A three-helix minibinder against an HD-GYP domain protein from Clostridium botulinum

The target is an HD-GYP domain-containing protein from Clostridium botulinum, possibly only one domain of the full chain. HD-GYP domains are best known as enzymes that break down the bacterial signal cyclic di-GMP. Every structure and every outcome described here was computed by a structure prediction model; nothing was measured at the bench.

Target sequence: MELILTDEELKSHLINVSNYCTIIGNQLNMDKNKLRNLSIAGKFHDIGKVKIDPTILYKKERLTEEEKEIIENHTLLGAEILNDFGYDDEIIHAIRFHHEFWNGSGYEGLRGEEIPLMARIISIADTFDAITNERVYKKAKTINYALGELKYNEEIQFDRNITEVFIDYIKTINSRKSYYFFKNKCNIIHT

The site is mostly helical. One target helix offers Asp7, Leu10, Lys11 and Leu14. Another stretch runs from Ile40 through Lys43, Phe44, Asp46, Ile47 and Val50 to Pro54, with Tyr58 beyond it. Leu82, Phe85 and the loop residue Tyr87 close the far side. It is a greasy surface edged with charge, the lysines being especially prominent.

The binder is a 65-residue minibinder that uses its second and third helices for contact.

Starting binder sequence: MRRVRISIEELRELVERAQKRGDPRARSIAVMAQMLLDHIGDLEDISPADRKLLAFFIRELKKFE

A model of the two together, with the target as the first chain:
């Protein structure tokens, strides 16, 4: 069982999520201020984990239902941290609701367009990175596998319209060289 | 401006030390602190919210010193 992220894998995860969010935001024609907020939200979407007991957060065994609820609080705790520091409400709400499901089966029961747009974007980006690059519990899967998982879960977990935008983008750039260059080297800066 | 630069350098040093520790909480906080450092760069024009988050990471990492 491959359970442990290195510091570099965690950093890569946060960077990748922020980059995928920016890609989606650009495809949705967000302005510079919204893209900046989205990038910040992507980078810090898991900041609430600094408040969770590490014996639970890094537990190798199956979590109890009580322990799952404690970990699920990272969304609310992260939102509270950034609210206390005066970050924009868009960022705070994006972080609070990024585990909401389109069909209403997420952490707080928001559904559809009740879920903030940036939270819907982070949900897609976070899942895509977890499938293609996450090493906790599983080996990385192919890009095509990950796109299939996103597609299958449209209108269950993910906003269909946003998901289709991301899938189309990835398919458009899907040559092994172009994707590898984009993922590992290219800093696509959209100001 | 000078105080912000001193705080940024202090956080960089705390992050470097925390990355060498065996405590996974310290290392995880250091990763997130590095994300802030990369976000704000070396320039002095950082938001009040970023300054408060900078101070937050300094306080949290000092707990492991």
């Amino acid at each position: 069982m491959e359970l442990i992220l290195t510091d570099e894998e965690l950093k890569s995860h946060l960077i990748n999520v922020s980059n995928y969010c920016t890609i989606i935001g650009n495809q949705l024609n967000m302005d510079k201020n919204k893209l900046r907020n989205l990038s910040i939200a992507g980078k810090f979407h898991d900041i609430g984990k600094v408040k969770i007991d590490p014996t639970i957060l890094y537990k190798k065994e199956r979590l109890t239902e009580e322990e799952k609820e404690i970990i699920e609080n990272h969304t609310l705790l992260g939102a509270e941290i950034l609210n206390d520091f005066g970050y924009d409400d868009e960022i705070i709400h994006a972080i609070r609701f990024h585990h909401e499901f389109w069909n209403g089966s997420g952490y707080e029961g928001l559904r559809g367009e009740e879920i903030p747009l940036m939270a819907r974007i982070i949900s897609i980006a976070d899942t895509f990175d977890a499938i293609t690059n996450e090493r906790v519990y599983k080996k990385a899967k192919t890009i095509n596998y990950a796109l299939g998982e996103l597609k299958y879960n449209e209108e269950i977990q993910f906003d269909r319209n946003i998901t289709e935008v991301f899938i189309d983008y990835i398919k458009t750039i899907n040559s092994r060289k172009s994707y590898y260059f984009f993922k590992n080297k290219c800093n696509i800066i959209h100001t | 401006m000078r105080r912000v630069r001193i705080s940024i350098e202090e956080l960089r040093e705390l992050v470097e030390r925390a990355q060498k520790r065996g405590d996974p909480r310290a290392r995880s906080i250091a990763v997130m602190a590095q994300m802030l450092l990369d976000h704000i760069g070396d320039l002095e024009d950082i938001s009040p919210a970023d300054r408060k988050l900078l101070a937050f990471f300094i306080r949290e990492l000092k707990k492991f010193e």

In the starting model, binder helix 2 lay along the site, with Met32, Met35 and Leu36 over the target's Ile47, Leu14 and Phe44, and Arg27 paired with the target's Asp7. Binder helix 3 added Leu53, Phe56 and Phe57, which reached Phe44, Ile47 and Phe85 on the target. Each design below was compared with the best one so far, called the parent.

1. The first design carried three changes, R25I and R27Q on binder helix 2 and D50S on helix 3. For this variant, the interface with the target was predicted to bind far worse, so the starting design remained the parent. Arg25 had packed on the target's Pro54, and Ile25 reached both Pro54 and Tyr58. Arg27 had held a salt bridge to the target's Asp7, whereas Gln27 made only slight contact there. Ser50 kept the hydrogen bond to Tyr87 that Asp50 had made. With some contacts gained and others lost, the model does not explain so large a drop, and the three changes cannot be separated.

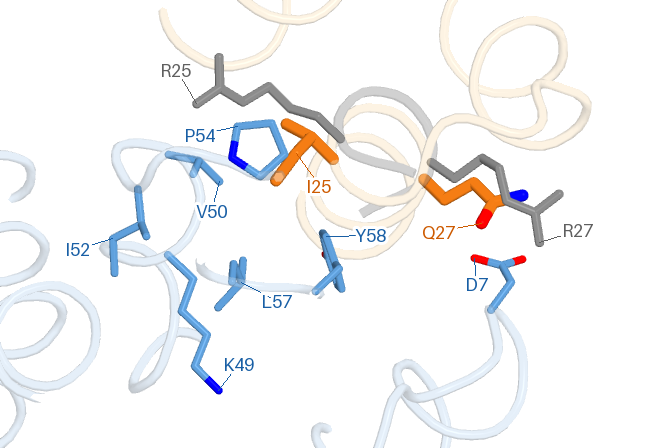
Close-up of R25I and R27Q, with the old binder side chains in gray, the new ones in orange and target residues including Asp7, Pro54 and Tyr58 in blue. Dashes in these pictures mark polar contacts in a single prediction; the description keeps to bonds found in a majority of the models.

2. The next design made one change to the starting binder, R25M on helix 2. Its predicted binding outlook was positive: it ranked better than the parent and replaced it. Arg25 had touched only Pro54 on the target, while Met25 packed on Val50, Pro54 and Tyr58. A likely reason is that a flexible, uncharged side chain suits this greasy patch better than a charged one. Elsewhere, Phe56 gained contact with the target's Ile81 and Phe57 with its Phe44, while Met32 lost Asp46.

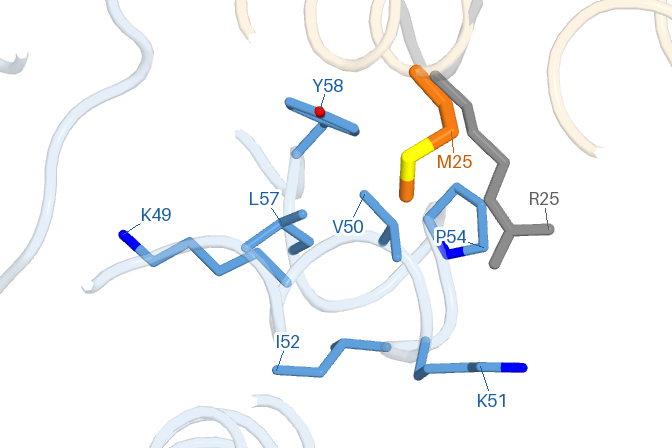
Close-up of R25M, with target residues including Val50, Pro54 and Tyr58.

3. S47P altered the binder loop between helices 2 and 3. S47P on the binder: predicted binding flat against the parent, which was kept. Neither Ser47 nor Pro47 made a steady contact with the target. The change probably mattered little because it lay outside the working interface, and the loop seemed to accept proline's rigidity.

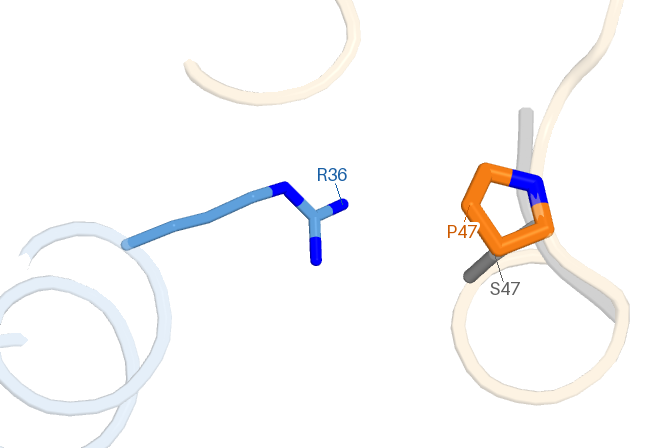
Close-up of S47P, with the target's Arg36.

4. R27Q came next, this time alone, on binder helix 2. Against the target, the R27Q form was predicted to perform on a par with the parent, which stayed in place. Arg27 had both packed on the target's Asp7 and formed a salt bridge with it; Gln27 kept the packing but gave up the charge pairing. The model seems to place little weight on that salt bridge, perhaps because glutamine is still polar enough to sit comfortably beside an acid.

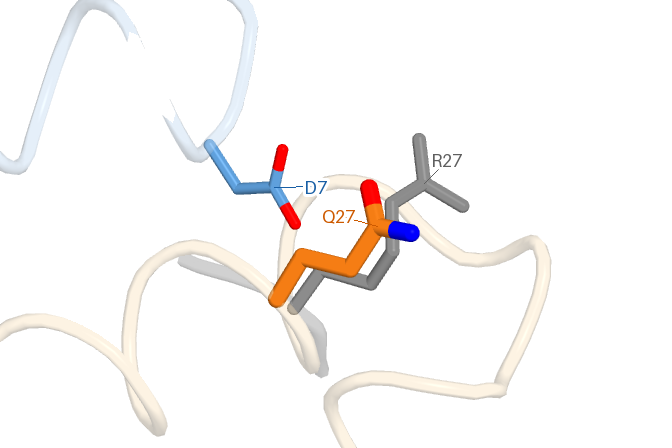
Close-up of R27Q, with the target's Asp7.

5. Three changes on binder helix 2 arrived together: S28L, M32F and M35V. I'd call the trio a predicted winner for binding the target; it ranked better and became the new parent. Ser28 had hydrogen-bonded to the target's Tyr58, while Leu28 packed on Lys49 and Val50. Met32 had touched Ile47, and Phe32 spread over Leu14, Asp46, Ile47 and Val50. Val35, smaller than Met35, kept Leu14, Lys43 and Phe44 but let go of Ile15. Nearby, Gln34 now packed on the target's Lys11, Asp38 formed a salt bridge with that same lysine, and His39 hydrogen-bonded to Lys43. Broader greasy contact probably helped, though the gain belongs to the set and not to any one member.

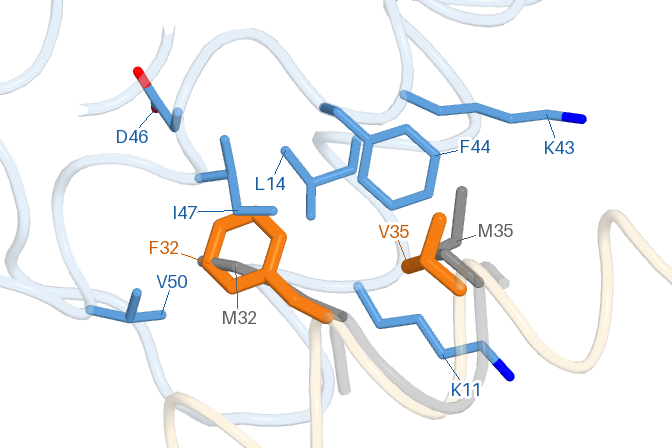
Close-up of M32F and M35V, with target residues including Leu14, Phe44, Ile47 and Val50.

6. S7M changed a residue on binder helix 1. The change was predicted to be neutral for binding, and the parent was kept. Neither Ser7 nor Met7 had a steady contact with the target. Helix 1 contributed nothing to the modelled interface, so a larger, greasier side chain there had no target surface to work on.

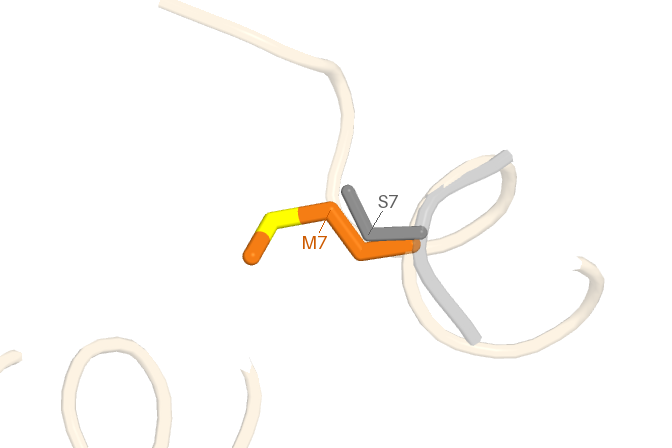
Close-up of S7M, where no target residue is close enough to be drawn.

7. This design combined F32R and H39Y on binder helix 2 with A49W at the start of helix 3. For this variant, the interface with the target was predicted to bind worse, and the parent stood. Phe32 had packed on the target's Leu14, Asp46, Ile47 and Val50. Arg32 kept only Asp46 and Ile47, adding a hydrogen bond from its side chain to the backbone of Asp46. Tyr39 packed on Ile40 and Lys43 but lost the hydrogen bond His39 had made to Lys43, and Trp49 still packed on Tyr87, as Ala49 had. Putting a charge where an aromatic ring had met greasy residues is a plausible cause, but the three changes were not separated here.

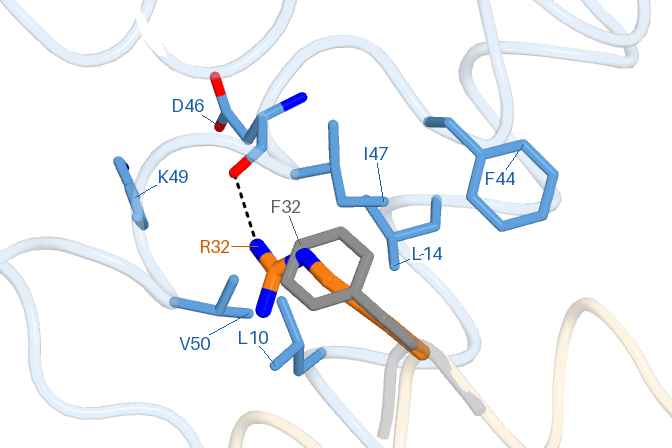
Close-up of F32R, with target residues including Leu14, Asp46, Ile47 and Val50.

8. A49P was tried alone at the start of binder helix 3. Its predicted binding outlook was neutral, and the parent was retained. Ala49 had packed on the target's Tyr87; Pro49 kept that contact and also touched Gly86. Proline is usually well tolerated in the first turn of a helix, which may be why nothing was lost, and the small extra contact brought no visible benefit.

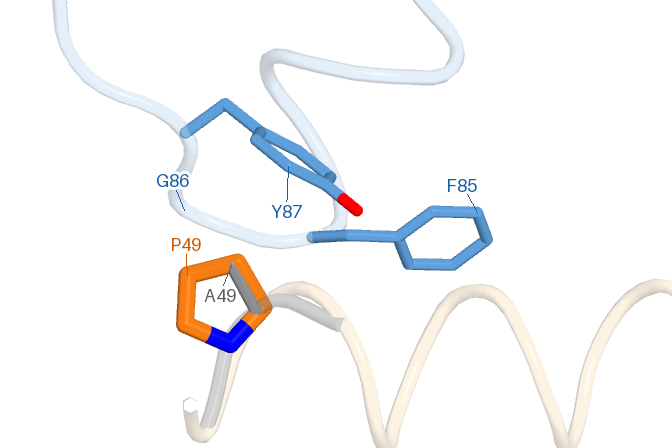
Close-up of A49P, with the target's Phe85, Gly86 and Tyr87.

9. H39Y, A49P and L53M were then combined, the first on binder helix 2 and the others on helix 3. The trio on the binder: predicted binding flat against the parent, which was kept. Tyr39 held Ile40 and Lys43 on the target without the histidine's hydrogen bond. Pro49 reached Phe85, Gly86 and Tyr87. Met53 kept Phe44, Phe85 and Tyr87 but lost Leu82. The replacements largely preserved the greasy character of the contact, which fits the level result.

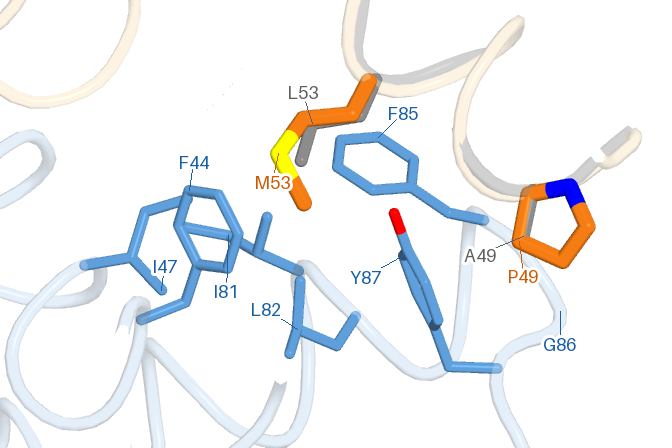
Close-up of L53M and A49P, with target residues including Phe44, Leu82, Phe85 and Tyr87.

10. V35P placed a proline within binder helix 2. Against the target, the V35P form was predicted to perform worse than the parent, which was kept. Val35 had packed on the target's Leu14, Lys43 and Phe44, and Pro35 kept only Lys43. The losses spread to neighbors: Gln34 and Asp38 let go of Lys11, and His39 no longer packed on Ile40, although Phe32 gained Leu10. Proline tends to disrupt the middle of a helix, so the change probably disturbed more than one side chain.

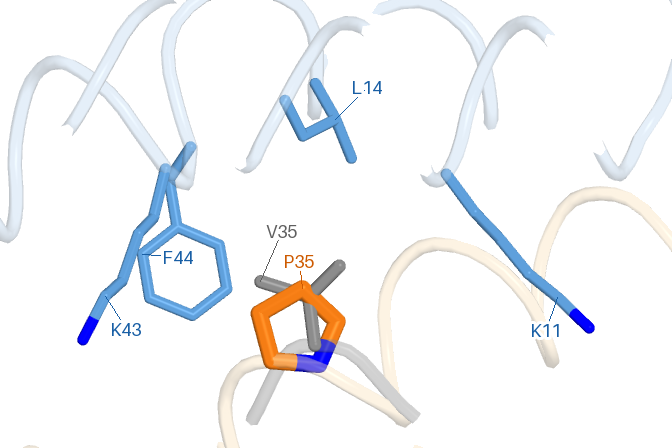
Close-up of V35P, with the target's Lys11, Leu14, Lys43 and Phe44.

11. Another combination joined V31L and V35Y on binder helix 2 with L53V on helix 3. I'd call this set a predicted loser for binding the target, and by a large margin; the parent stayed. Leu31 kept Leu10 and Lys11 on the target but lost Asp7. Tyr35 kept Lys43 and Phe44 but lost Leu14. Val53 held Phe85 and Tyr87, giving up Phe44 and Leu82. Gln34, Leu36 and His39 also lost packing, against small gains by Pro24 and Phe32. Side chains of the wrong size at a close-fitting surface may be to blame, but the design does not show which change did the harm.

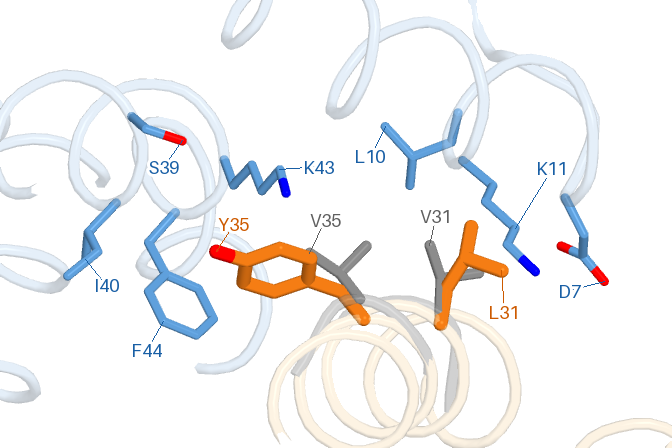
Close-up of V35Y and V31L, with target residues including Asp7, Leu10, Lys43 and Phe44.

12. H39Y was tested by itself near the end of binder helix 2. It was predicted to be neutral for binding, and the parent was kept. His39 had packed on the target's Ile40 and hydrogen-bonded to Lys43. Tyr39 packed on both residues but made no hydrogen bond, while Asp50 picked up packing on Tyr87. The tyrosine ring probably made up in packing for what was lost in polar contact.

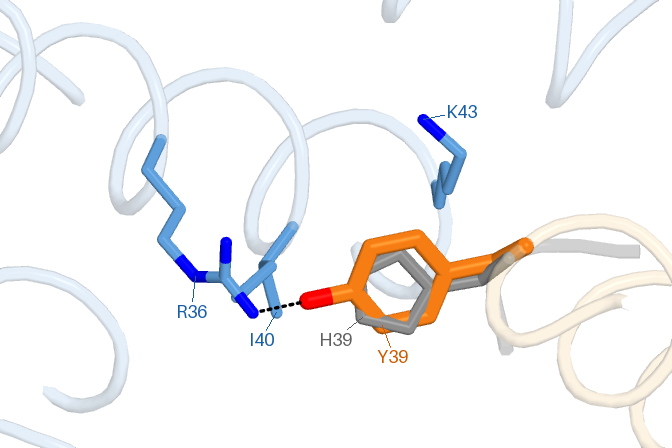
Close-up of H39Y, with the target's Arg36, Ile40 and Lys43.

13. E44P in the binder's loop was joined by A49P and L53M on helix 3. For this variant, the interface with the target was predicted to bind no differently, and the parent remained. Position 44 had no steady target contact with either residue. Pro49 again widened its contact to Phe85, Gly86 and Tyr87, while Met53 exchanged Leu82 for Ile47 and kept Phe44, Phe85 and Tyr87. Methionine's flexibility may have let it find a substitute for the neighbor it lost.

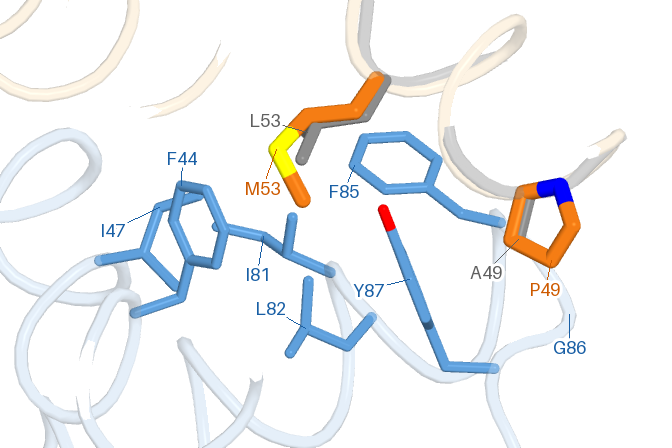
Close-up of L53M and A49P, with target residues including Phe44, Ile47, Phe85 and Tyr87.

14. I29V and H39Y on binder helix 2 were paired with L53M on helix 3. The predicted binding outlook was neutral, so the parent was kept. Val29 packed on the target's Val50 just as Ile29 had. Tyr39 kept Ile40 and Lys43 without the hydrogen bond, and Met53 lost Leu82 but held Phe44, Phe85 and Tyr87. Ala49 also gained Phe85. All three changes were mild in size or character, in keeping with the unchanged ranking.

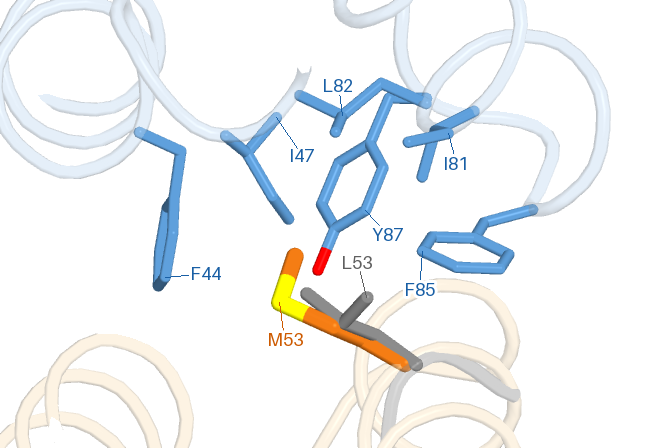
Close-up of L53M, with target residues including Phe44, Leu82, Phe85 and Tyr87.

15. L53M was then made alone on binder helix 3. L53M on the binder: predicted binding flat against the parent, which stayed in place. Leu53 had packed on the target's Phe44, Leu82, Phe85 and Tyr87, and Met53 kept all but Leu82. Both side chains are greasy and similar in bulk, which probably explains why the swap cost nothing noticeable.

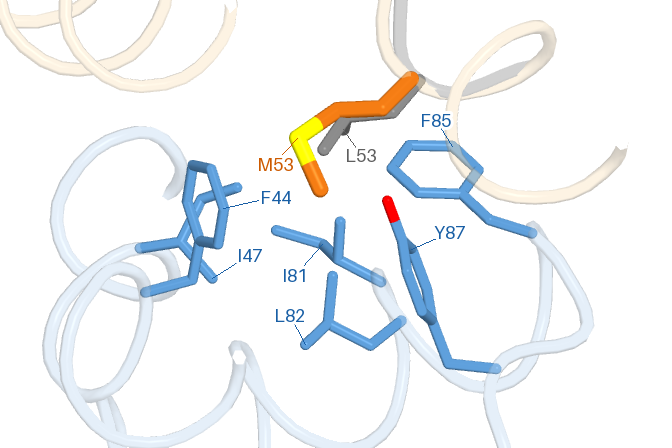
Close-up of L53M, with target residues including Phe44, Leu82, Phe85 and Tyr87.

16. D50A removed a polar group near the start of binder helix 3. Against the target, the D50A form was predicted to perform on a par with the parent, which was kept. Asp50 had hydrogen-bonded to the target's Tyr87, and Ala50 had only a faint contact with it. That single hydrogen bond apparently carried little weight in the prediction, perhaps because other binder residues still packed on Tyr87.

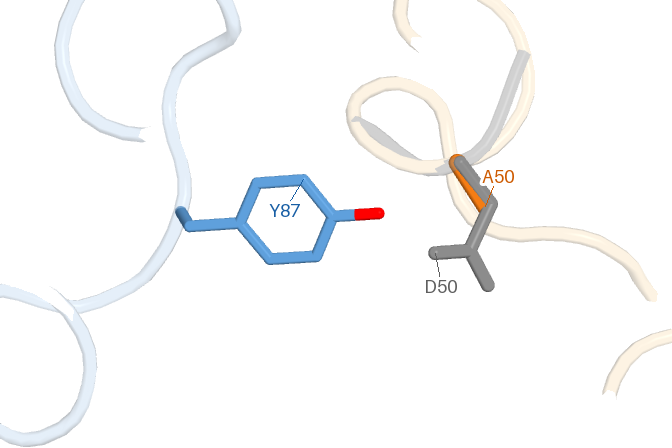
Close-up of D50A, with the target's Tyr87.

17. L36Y put an aromatic residue on binder helix 2. I'd call it neutral for binding the target, as predicted, and the parent was kept. Leu36 had packed on the target's Phe44, and so did Tyr36. The hydrogen bond from the binder's His39 to Lys43 disappeared. A tyrosine ring can lie against a phenylalanine much as leucine does, which would account for the even outcome.

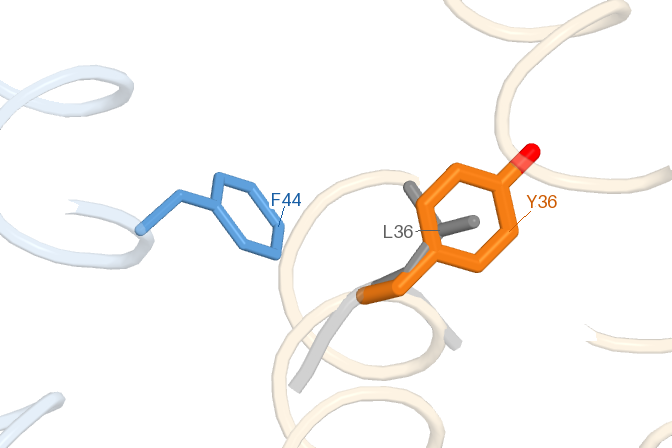
Close-up of L36Y, with the target's Phe44.

18. L36F tried a different ring at the same place on binder helix 2. The change was predicted to be neutral for binding, and the parent was retained. Phe36 packed on the target's Phe44, as Leu36 had, and the hydrogen bond between His39 and Lys43 was again absent. The extra aromatic surface found no additional target residue, so it is unsurprising that it brought no gain.

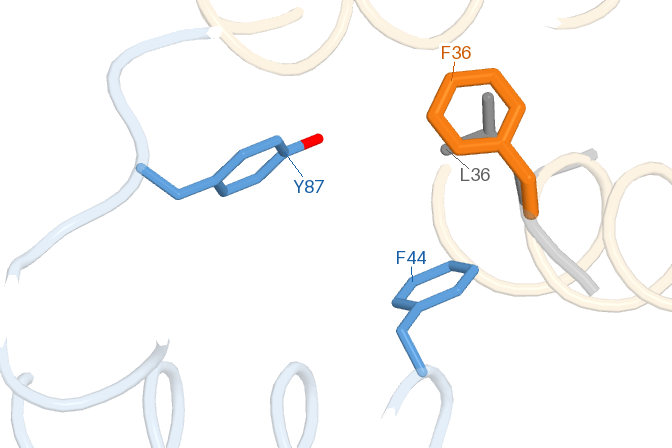
Close-up of L36F, with the target's Phe44 and Tyr87.

The overall best was therefore the design from the fifth paragraph, which carries R25M, S28L, M32F and M35V. It was predicted to bind far better than the starting design, with a confidently modelled interface.

Final binder sequence: MRRVRISIEELRELVERAQKRGDPMARLIAVFAQVLLDHIGDLEDISPADRKLLAFFIRELKKFE

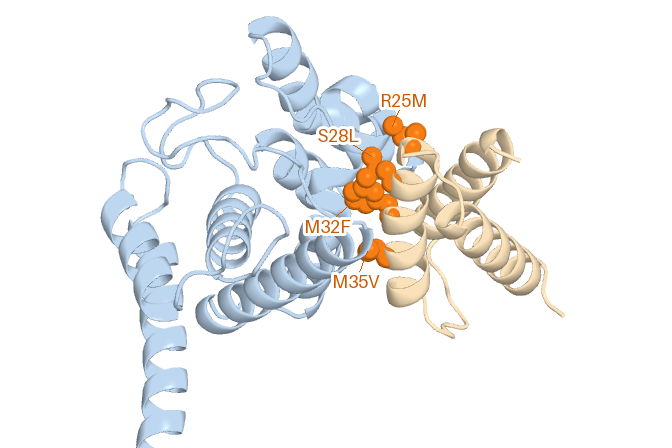
The whole final complex, with the target in pale blue, the binder in pale orange and the side chains that differ from the start as orange spheres.

What this target wants, as far as the predictions go, is a greasy helix laid along its own helices. The predictions favor an uncharged, flexible side chain at binder position 25, where methionine alone improved on arginine by packing on the target's Val50 and Pro54. Isoleucine there appeared only in a group that fared far worse, so its own effect is unknown. They also favor leucine at 28, phenylalanine at 32 and valine at 35 as a set, covering Leu14, Phe44, Ile47 and Val50; how much each one contributes was never isolated.

Position 35 is the clearest place for caution. Proline there was predicted to weaken binding on its own, and tyrosine appeared only in a group that fell sharply. Arginine at 32 is also suspect, but it was tried only alongside two other changes. On helix 3, position 53 wants a greasy side chain for Phe44, Phe85 and Tyr87: leucine and methionine ranked alike, while valine was seen only in a losing group.

Other contacts looked forgiving. Position 36 accepted leucine, tyrosine or phenylalanine against Phe44, and position 39 accepted histidine or tyrosine beside Ile40 and Lys43. Position 49 took alanine or proline. The polar contacts of Arg27 with Asp7 and of Asp50 with Tyr87 could each be lost without a predicted penalty, so they look like poor places to seek large gains. Changes at positions 7 and 47, away from the target, did nothing noticeable. The predictions therefore favor keeping well-fitted greasy contacts along the middle of helix 2, keeping proline out of that stretch, and treating the polar rim as secondary.